# Computed Substitutions in a Minibinder Against a Thioredoxin-Family Protein

The surface covered by this 66-residue minibinder is built mostly from loops, with a few helical residues. It belongs to the thiol-disulfide isomerase/thioredoxin of Mesorhizobium sp. J18, and it includes part of the paired-cysteine motif typical of the thioredoxin family. Every structure and every binding effect below is calculated; none has been measured, and whether any of these designs really binds is unknown.

Target sequence: MIQTGDPKESIETIDRLLPGDRAPGLKLARVFNRETPVEQVKFDRLSAVILWNAGCVGCLPAVSEVAELGAAHDMPCYGVAVMVRDVDRTAAAAMEGNSKAILALEARPADVTGLSRGWVTRHWLEASGQQGVPAAFLVDGRSVVVWMGDPTEIRDVLPAVLNGRWDVEEARRR

Starting binder sequence: RRRRRFSFRFFFDEDDPDFEEIVFFFLEQQMKEGRSPDEVFRNVLRDFSGTSRRTLRRLWLKFLAR

Modelled complex:
């Protein structure tokens, strides 16, 4: 950690997120492509969470591929935009496709600077040690994160997750 | 050892306000992993290869001045 002379960062610690841990809240400010007022998601079945940004060329295609895979397995796909400063552009990008994913914006703390990181950026992206987008998570129906990584890998791990053979403890230890 | 390869799918307009935050997030994570400043800058050049060196250097200097 670079010490920049900002003691507030050293006071607010964010617990590490590993496979096997209970998912943090998925707090959303806005859902772009649905009428549902979903401000926080309940994970009552296997779900995919993919973090994206409109400036990342490969992000929304990856979200759409996971959503198509999810549709075949009754697995909702939440595409959550993170690190967003231009909400209108993000909304436009979310609305351009025919994605089966729920496309949404992470909640941000209300502060006067406007520079504080959003909830999902902090508690999902930063907490998991992932360094950018796209970043993916599989969350089971008891709100446990069972896998995290690159969304292109979901096709490879999903069969084991669906059939109960996925080794969460091994995933955690890696 | 937890180590994640960063995707080379980052192609942004250099003046995109979201881009700066994404680069700063990347730089912060690299520093948190204990990498030297020289290593961090080499990594940002590698992982944001679609962005000009001039832009990445400007963002790097701005990051260091924070």
């Amino acid at each position: 950690m670079i010490q920049t002379g900002d003691p507030k960062e050293s006071i607010e610690t964010i617990d590490r997120l590993l496979p096997g841990d209970r998912a943090p809240g998925l707090k959303l400010a806005r859902v772009f492509n649905r009428e549902t007022p979903v401000e926080q998601v309940k994970f009552d079945r296997l779900s995919a969470v993919i973090l994206w940004n409109a400036g990342c060329v490969g992000c929304l295609p990856a979200v759409s591929e996971v959503a198509e895979l999810g549709a075949a397995h009754d697995m909702p796909c939440y595409g959550v935009a993170v690190m967003v400063r231009d909400v209108d552009r993000t909304a436009a990008a979310a609305m351009e496709g025919n994605s089966k994913a729920i496309l949404a914006l992470e909640a941000r703390p209300a502060d006067v600077t406007g520079l504080s990181r959003g909830w999902v950026t902090r508690h999902w992206l930063e907490a998991s040690g992932q360094q950018g987008v796209p970043a993916a998570f599989l969350v089971d129906g008891r709100s446990v994160v069972v896998w995290m990584g690159d969304p292109t890998e979901i096709r490879d791990v999903l069969p084991a997750v669906l059939n109960g053979r996925w080794d969460v403890e091994e995933a955690r230890r890696r | 050892r937890r180590r994640r390869r960063f995707s080379f799918r980052f192609f942004f307009d250099e003046d995109d306000p979201d881009f700066e935050e994404i680069v700063f997030f990347f730089l912060e994570q690299q520093m948190k992993e204990g990498r030297s400043p020289d290593e961090v800058f080499r990594n940002v050049l590698r992982d944001f290869s679609g962005t000009s060196r001039r832009t990445l250097r400007r963002l790097w200097l701005k990051f260091l001045a924070r």

On the target, the covered surface runs through the loop residues Asn53, Gly55, Cys56 and Val57, then Val82 to Asp86 with Arg89 nearby. It continues over Ser116 and Arg117, the helical residues Thr121, Leu125 and Glu126, and the loop from Gly129 to Pro134. It is mixed in character: arginines supply positive charge, while Met83, Leu125 and Val133 offer greasy patches.

The binder meets it with the end of its first helix, a loop (residues 11 to 17) and its second helix (from residue 18). In the starting model, binder Asp16 and Glu21 form salt bridges with target arginines, Asp18 hydrogen-bonds to Asn53, and Phe25 lies among Met83, Arg117, Thr121, Leu125, Glu126 and Gln131. This design is the first current lead. Each trial changes the current lead, and a substitution is carried forward only if the predicted result improves.

## Trial 1: E33Q

The binder bearing E33Q is predicted to perform on a par with the current lead, which stays unchanged. Binder residue 33 sits in the second helix. Glu33 hydrogen-bonds to target Gln131, and Gln33 does the same, although the binder shifts slightly in its modelled position. The likely reason for the tie is that glutamine is similar in size and still polar, so the negative charge seems dispensable here.

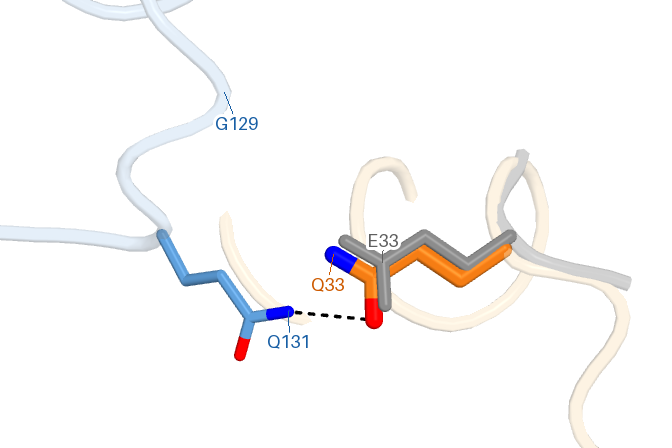
Close-up of E33Q near target residues Gly129 and Gln131, with the old side chain gray, the new one orange and the target's residues blue. Dashes in these pictures mark polar contacts in a single prediction; the text follows the consensus of the predictions, so the two can differ.

## Trial 2: R4M, F11W, F24W, Q30P

Carrying R4M, F11W, F24W and Q30P together, the complex with the target is predicted to be far less stable than the current lead, so none is kept. In the lead, Phe11 in the loop rests against target Val57, and Gln30 in the second helix hydrogen-bonds to Gln131. Arg4 and Phe24 make only marginal contact, with Asp150 and Arg117. The new complex has no reliable modelled arrangement, so its contacts cannot be read. Proline tends to disrupt helices, which makes Q30P a suspect, but nothing here separates the four.

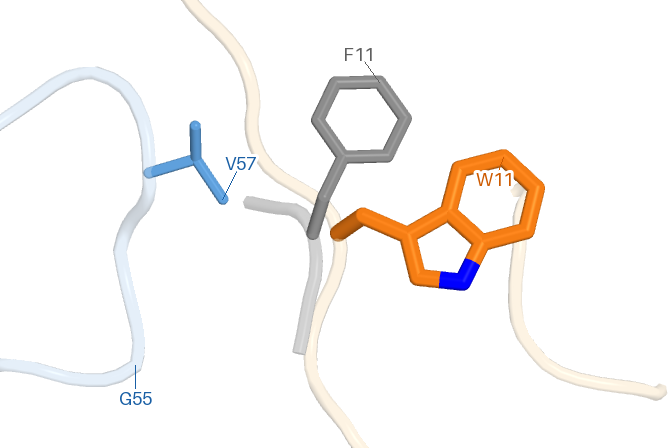
Close-up of F11W near target residues Gly55 and Val57.

## Trial 3: F63H

The F63H variant's predicted affinity for the target is maintained, and the current lead stands. Residue 63 lies in the binder's last helix, without lasting contact with the target as either phenylalanine or histidine. The salt bridge between binder Glu21 and target Arg108 disappears from the model, apparently at no cost. A tie is unsurprising for a position away from the interface.

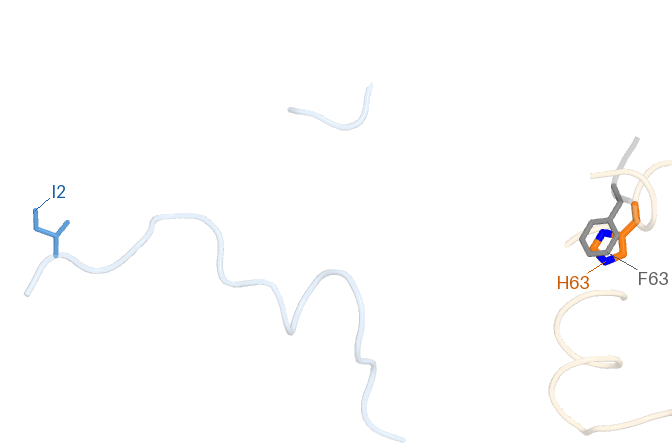
Close-up of F63H, with target residue Ile2 drawn.

## Trial 4: R9T, D18R, E21D, F25I

The combined R9T, D18R, E21D and F25I substitutions are predicted to compromise affinity for the target severely, and the current lead is retained. Three of the four replace substantial contacts. Asp18 hydrogen-bonds to Asn53 and to the backbone of Arg85 and Asp86; Glu21 forms salt bridges with Arg85 and Arg108; Phe25 covers the greasy patch around Met83 and Leu125. Arg9 only grazes Cys56. The model offers no dependable placement for the variant. Arg18 would bring positive charge towards target arginines, a plausible problem, but the blame cannot be divided.

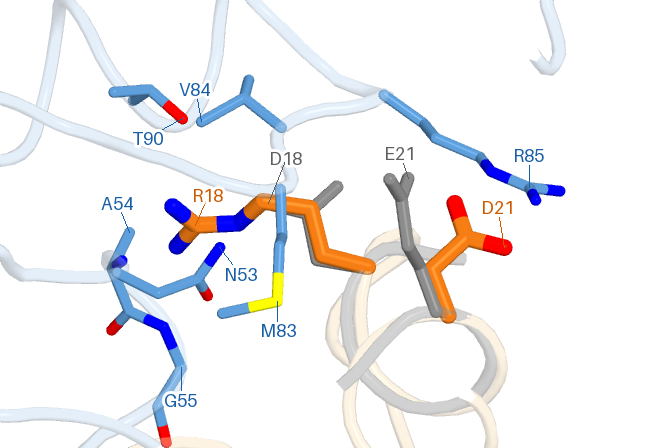
Close-up of D18R and E21D, the variant laid onto the earlier design's pose, near target residues Asn53, Met83, Val84 and Arg85.

## Trial 5: R2K, F10L, E28R, K32E

The joint change R2K, F10L, E28R and K32E seems, by prediction, to hurt badly; the lead does not move. In the second helix, Glu28 pairs with target Arg117 and Lys32 with target Glu126. Both replacements reverse the charge, setting like against like, which may explain much of the loss. Phe10 touches Gly132 and Val133 only lightly, and Arg2 has no stable partner. With no trustworthy arrangement for the new complex, the four effects remain tangled.

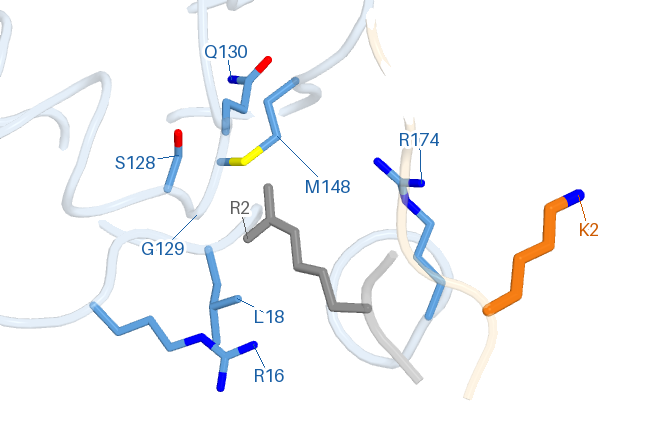
Close-up of R2K, the variant laid onto the earlier design's pose, near target residues Arg16, Leu18, Gln130 and Met148.

## Trial 6: F25Q

F25Q, applied to this binder, is expected to yield a much looser binder of the target, and it is dropped. This is a single substitution, so the large loss belongs to position 25. Phe25, in the second helix, lies against Met83, Arg117, Thr121, Leu125, Glu126 and Gln131 on the target. With Gln25, the modelled complex loses any convincing arrangement. Glutamine is polar and lacks an aromatic ring, so it probably cannot replace this broad, largely greasy contact.

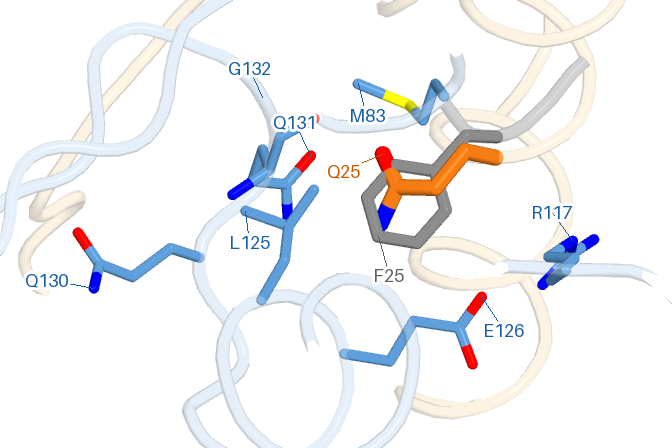
Close-up of F25Q near target residues Met83, Arg117, Leu125, Glu126 and Gln131.

## Trial 7: R2K

The binder bearing R2K alone is predicted to match the current lead, which is kept as it was. Neither Arg2 nor Lys2, near the start of the chain, holds a steady contact with the target, and both are positively charged. The binder does shift: the backbones of Phe11 and Asp13 now hydrogen-bond with those of target Val57 and Gly55, while Asp18 loses Asn53 and Ile22 loses Met83. These exchanges seem to balance. The result also makes R2K an unlikely culprit for the loss in trial 5.

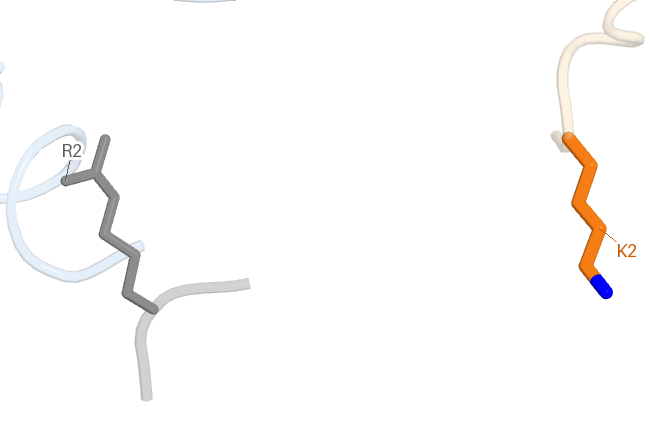
Close-up of R2K, the old binder laid onto the new pose, with no target residue close enough to be drawn.

## Trial 8: F12W

Carrying F12W, the complex with the target is predicted to be as stable as the current lead, so the substitution is not adopted. Phe12, in the loop, rests on target Gly55. Trp12 spreads further, reaching Asn53, Gly55, Cys56 and Val133. Elsewhere, Glu21 loses its salt bridges with Arg85 and Arg108. One reading is that the larger aromatic surface is offset by the lost charge pairing.

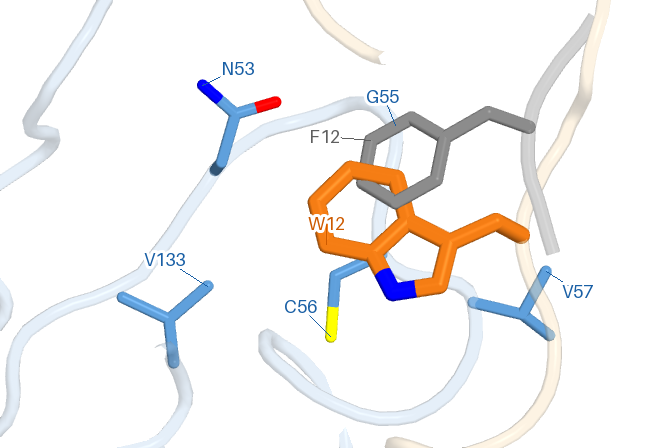
Close-up of F12W near target residues Asn53, Gly55, Cys56, Val57 and Val133.

## Trial 9: R2A, R4S, F25I, M31I

For the variant combining R2A, R4S, F25I and M31I, predicted affinity for the target decreases sharply, and the lead survives intact. Arg2 and Met31 have no lasting target contact, and Arg4 only brushes Asp150. Phe25 is the one residue of the four with an extensive interface. Isoleucine is greasy but not aromatic, so its loss of the ring is a reasonable suspect, though this group does not isolate it. The variant's own contacts are too uncertain to interpret.

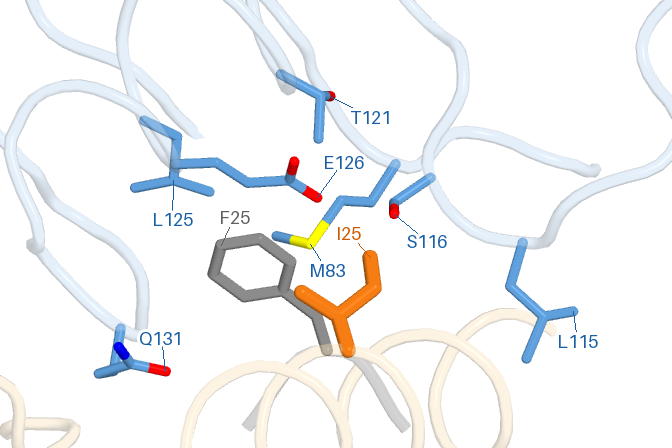
Close-up of F25I near target residues Met83, Leu115, Thr121, Leu125, Glu126 and Gln131.

## Trial 10: F11G

The F11G mutation is predicted to boost affinity for the target, and it becomes part of the new current lead. The loop residue gives up its side-chain contact with target Val57, but its backbone now hydrogen-bonds with that of Val57. Neighbouring Phe10 gains contact with Gly58 and Ala62. In exchange, Asp18 loses Asn53, Glu21 loses Arg108 and Ile22 loses Met83. The same backbone bond appeared in trials 7 and 8 without a gain, so it cannot be the whole explanation. Removing a bulky side chain may let the loop settle better.

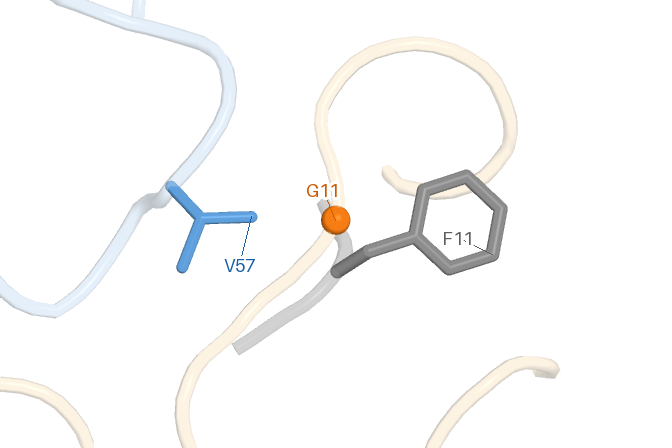
Close-up of F11G, the old binder laid onto the new pose, near target residue Val57.

## Trial 11: D18L

The D18L change seems, by prediction, to hurt a great deal, and the F11G lead remains. In this lead, Asp18 at the start of the second helix hydrogen-bonds to Thr90 and to the backbone of Arg85 and Asp86, and lies against Val84 and Arg85. Leu18 leaves no believable modelled complex. Leucine's side chain has neither charge nor hydrogen-bonding ability, which probably accounts for the loss.

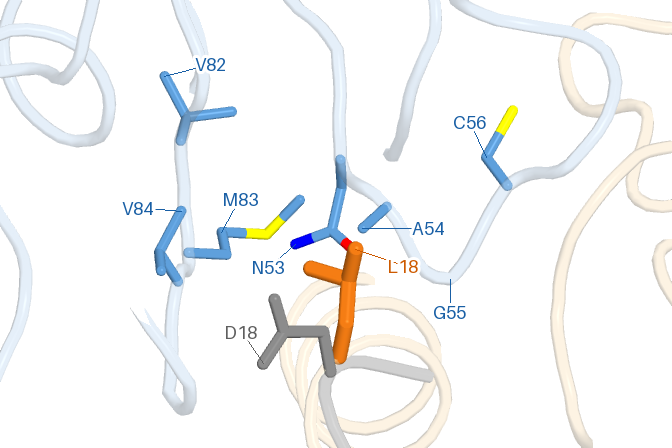
Close-up of D18L, the variant laid onto the earlier design's pose, near target residues Asn53, Val82, Met83 and Val84.

## Trial 12: L27F

L27F, applied to this binder, is predicted to yield a looser binder of the target, so Leu27 stays. Neither side chain at this second-helix position makes steady target contact. The binder nevertheless shifts: Phe12 gains Asn53 and Gly55, and Asp18 gains a salt bridge with Arg85, but Asp18 loses Val84 and its hydrogen bond to the Arg85 backbone. These mixed changes do not clearly explain the loss; the extra bulk may disturb the binder itself.

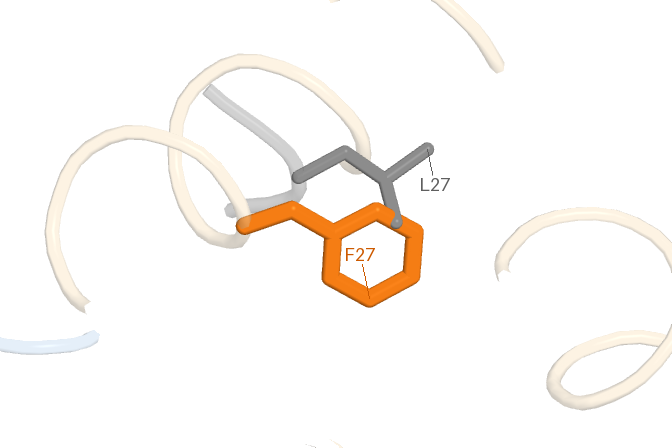
Close-up of L27F, with no target residue close enough to be drawn.

## Trial 13: F25L

The binder bearing F25L is predicted to underperform the current lead by a wide margin, and Phe25 is kept. The phenylalanine still touches Met83, Arg117, Thr121, Leu125, Glu126 and Gln131 on the target. With Leu25, no modelled arrangement earns confidence. Because leucine is greasy yet fails as glutamine did, greasiness alone appears insufficient; the aromatic ring seems to matter.

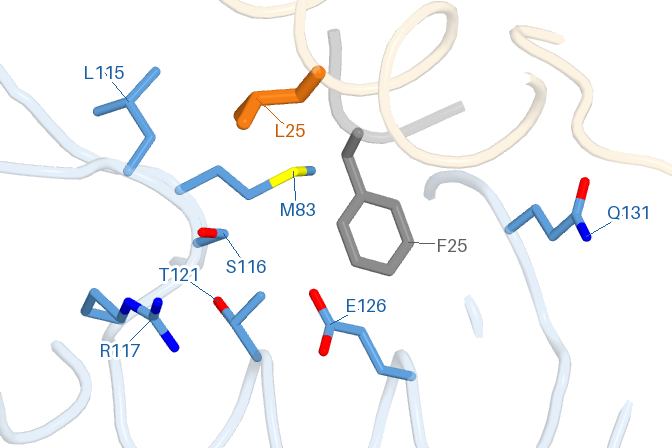
Close-up of F25L near target residues Met83, Arg117, Thr121, Glu126 and Gln131.

## Trial 14: D13T

Carrying D13T, the complex with the target is predicted to be less stable than the current lead, and the substitution is rejected. Asp13, in the loop, forms a salt bridge with target Arg89 and a backbone-to-backbone hydrogen bond with Gly55. Thr13 keeps only a slight contact with Gly55. Glu20 also loses its salt bridge with Arg85. Asp18 regains Asn53, but evidently that does not compensate. Threonine is uncharged, so the lost pairing with Arg89 is a likely contributor.

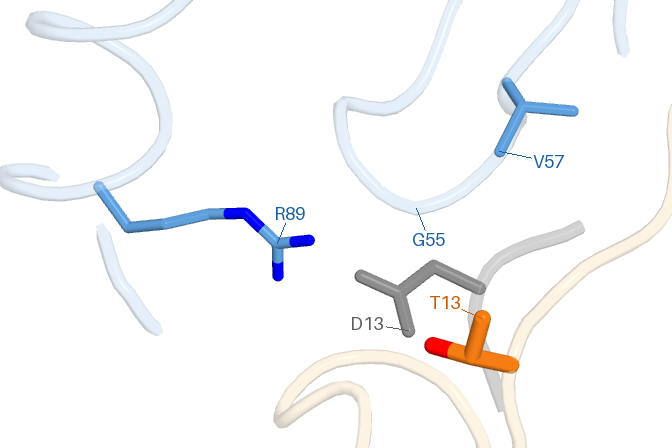
Close-up of D13T near target residues Gly55, Val57 and Arg89.

## Trial 15: E20W

The E20W variant's predicted affinity for the target decreases, and the lead is unchanged. Glu20, in the second helix, lies against target Arg85 and forms a salt bridge with it. Trp20 finds no stable contact. Asp18 takes up a salt bridge with Arg85, but Asp13 loses its own with Arg89. Swapping a negative charge for a large neutral side chain beside an arginine probably explains part of the loss.

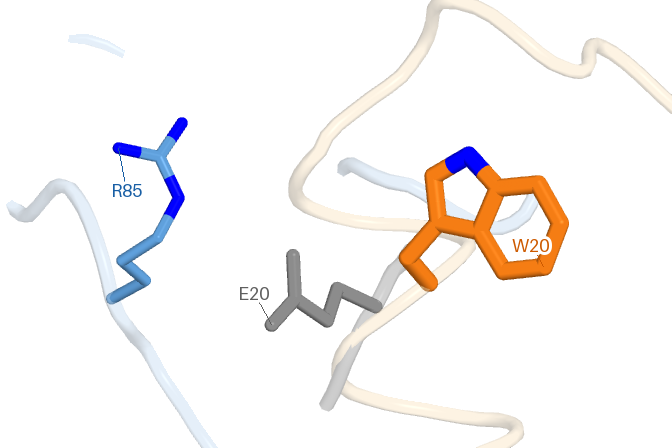
Close-up of E20W near target residue Arg85.

## Trial 16: F6W

The F6W mutation is predicted to spare affinity for the target, leaving the current lead in place. Residue 6 sits in the first helix, and both Phe6 and Trp6 rest against target Gly132 and Val133. One aromatic side chain replaces another here, and the extra size appears to bring neither benefit nor harm.

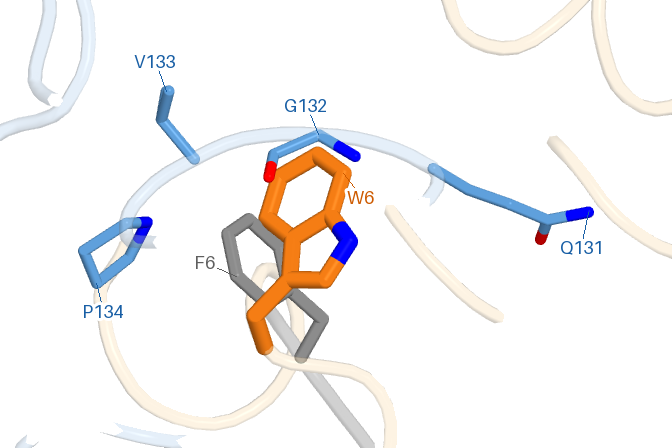
Close-up of F6W near target residues Gln131, Gly132, Val133 and Pro134.

## Trial 17: F12I

The F12I change seems to help, by prediction, and joins F11G in the new current lead. Phe12 touches target Cys56, whereas Ile12 has no steady contact in this model. Pro17 gains Arg85 and Asp18 gains a salt bridge with Arg89, though Asp18 also comes near the like-charged Asp86. Phe10 loses contacts with Gly58, Ala62 and Pro134. The contacts do not settle why this is better, though the smaller side chain may ease the loop's fit.

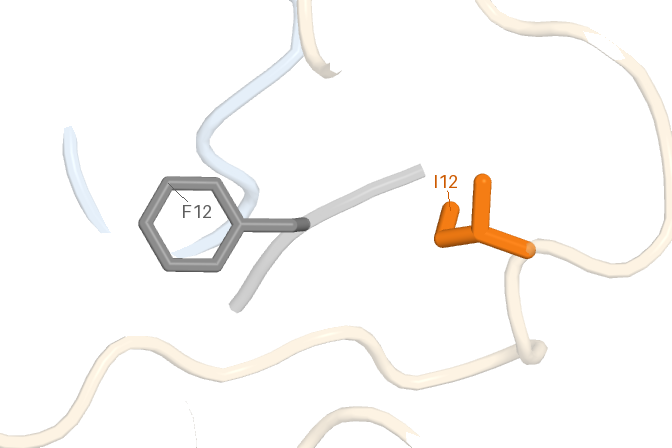
Close-up of F12I, the old binder laid onto the new pose, with no target residue close enough to be drawn.

## Trial 18: D16S, E21D, I22H, Q29M

The group D16S, E21D, I22H and Q29M, applied to this binder, is predicted to yield a tighter binder of the target, and all four enter the new current lead. Ser16 gives up the salt bridge with Arg89 for light contacts. Asp21 keeps the one with Arg85, loses the one with Arg117 and gains a hydrogen bond to Ser116. His22 hydrogen-bonds to Asn53 and to the backbone of Val82 and Met83, which isoleucine's side chain could not do. Met29 extends the old contact with Gln131 to Glu126 and Gly129. His22's added polar contacts may contribute, but no single substitution can claim the gain.

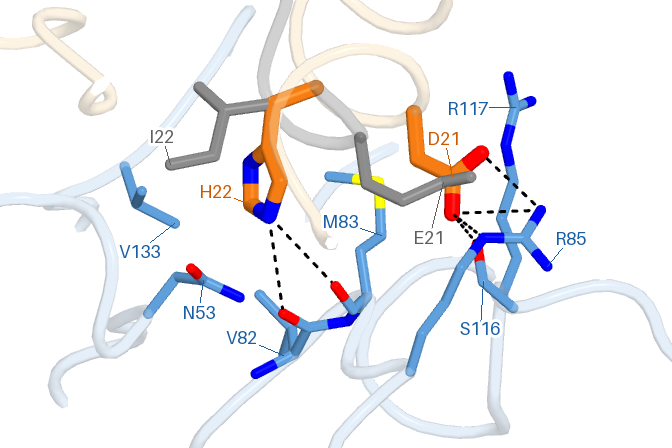
Close-up of I22H and E21D near target residues Asn53, Val82, Met83, Arg85, Ser116 and Val133.

## Trial 19: D21K, F25L, F26W, K32F

The binder bearing D21K, F25L, F26W and K32F is predicted to fall far behind the current lead, so none is accepted. Asp21 pairs with target Arg85, and Lys21 would set positive against positive. Lys32 pairs with Glu126, and Phe32 has no charge to do so. Phe26 rests on Gln131. F25L alone already brought a large predicted loss in trial 13, so it is a strong suspect, but the others may add to it. No reliable arrangement emerges to show more.

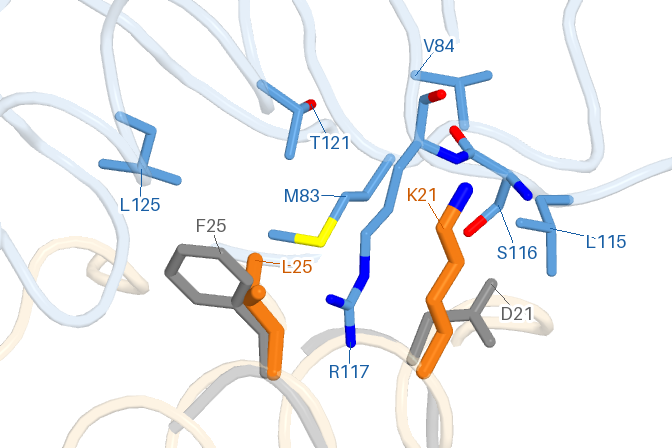
Close-up of F25L and D21K, the variant laid onto the earlier design's pose, near target residues Met83, Arg117, Thr121 and Leu125.

## The final design

The best design overall is the lead from trial 18, carrying F11G, F12I, D16S, E21D, I22H and Q29M. Its predicted improvement over the starting binder is large.

Final binder sequence: RRRRRFSFRFGIDEDSPDFEDHVFFFLEMQMKEGRSPDEVFRNVLRDFSGTSRRTLRRLWLKFLAR

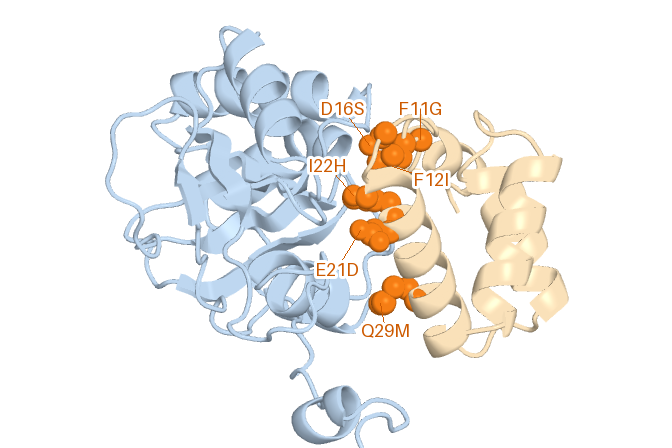
The whole final complex, with the target pale blue, the binder pale orange and the side chains that differ from the start shown as orange spheres.

## What this target wants from a binder

The predictions favor, above all, an aromatic side chain at binder position 25, facing the patch from Met83 to Gln131. Glutamine and leucine each fail there alone, and isoleucine appears only in failing groups.

They also favor acids facing Arg85 and Arg89. Asp18 is the clearest case, since leucine alone brings a large loss; Asp13 and Glu20 each cost something when replaced. The rule is not universal, because Ser16 belongs to an improving group. At position 21, aspartate appears in both a failing and an improving group, so its own effect is open. Lysine there, like the charge changes at Glu28 and Lys32, was tried only in failing groups; keeping charges opposite remains the cautious choice.

In the loop near the cysteines, glycine at 11 and isoleucine at 12 are favored over phenylalanine. Tryptophan at 12 merely ties, so more aromatic surface is not automatically better. His22 and Met29 look useful, but their benefit is known only as part of a group.

Position 6 accepts either phenylalanine or tryptophan, and the single swaps tried at 2, 33 and 63 change little. Position 27 is a caution: without touching the target, its swap to phenylalanine still costs predicted affinity. The changes to avoid are losing the ring at 25, losing the acid at 18, and adding bulk without a clear place for it.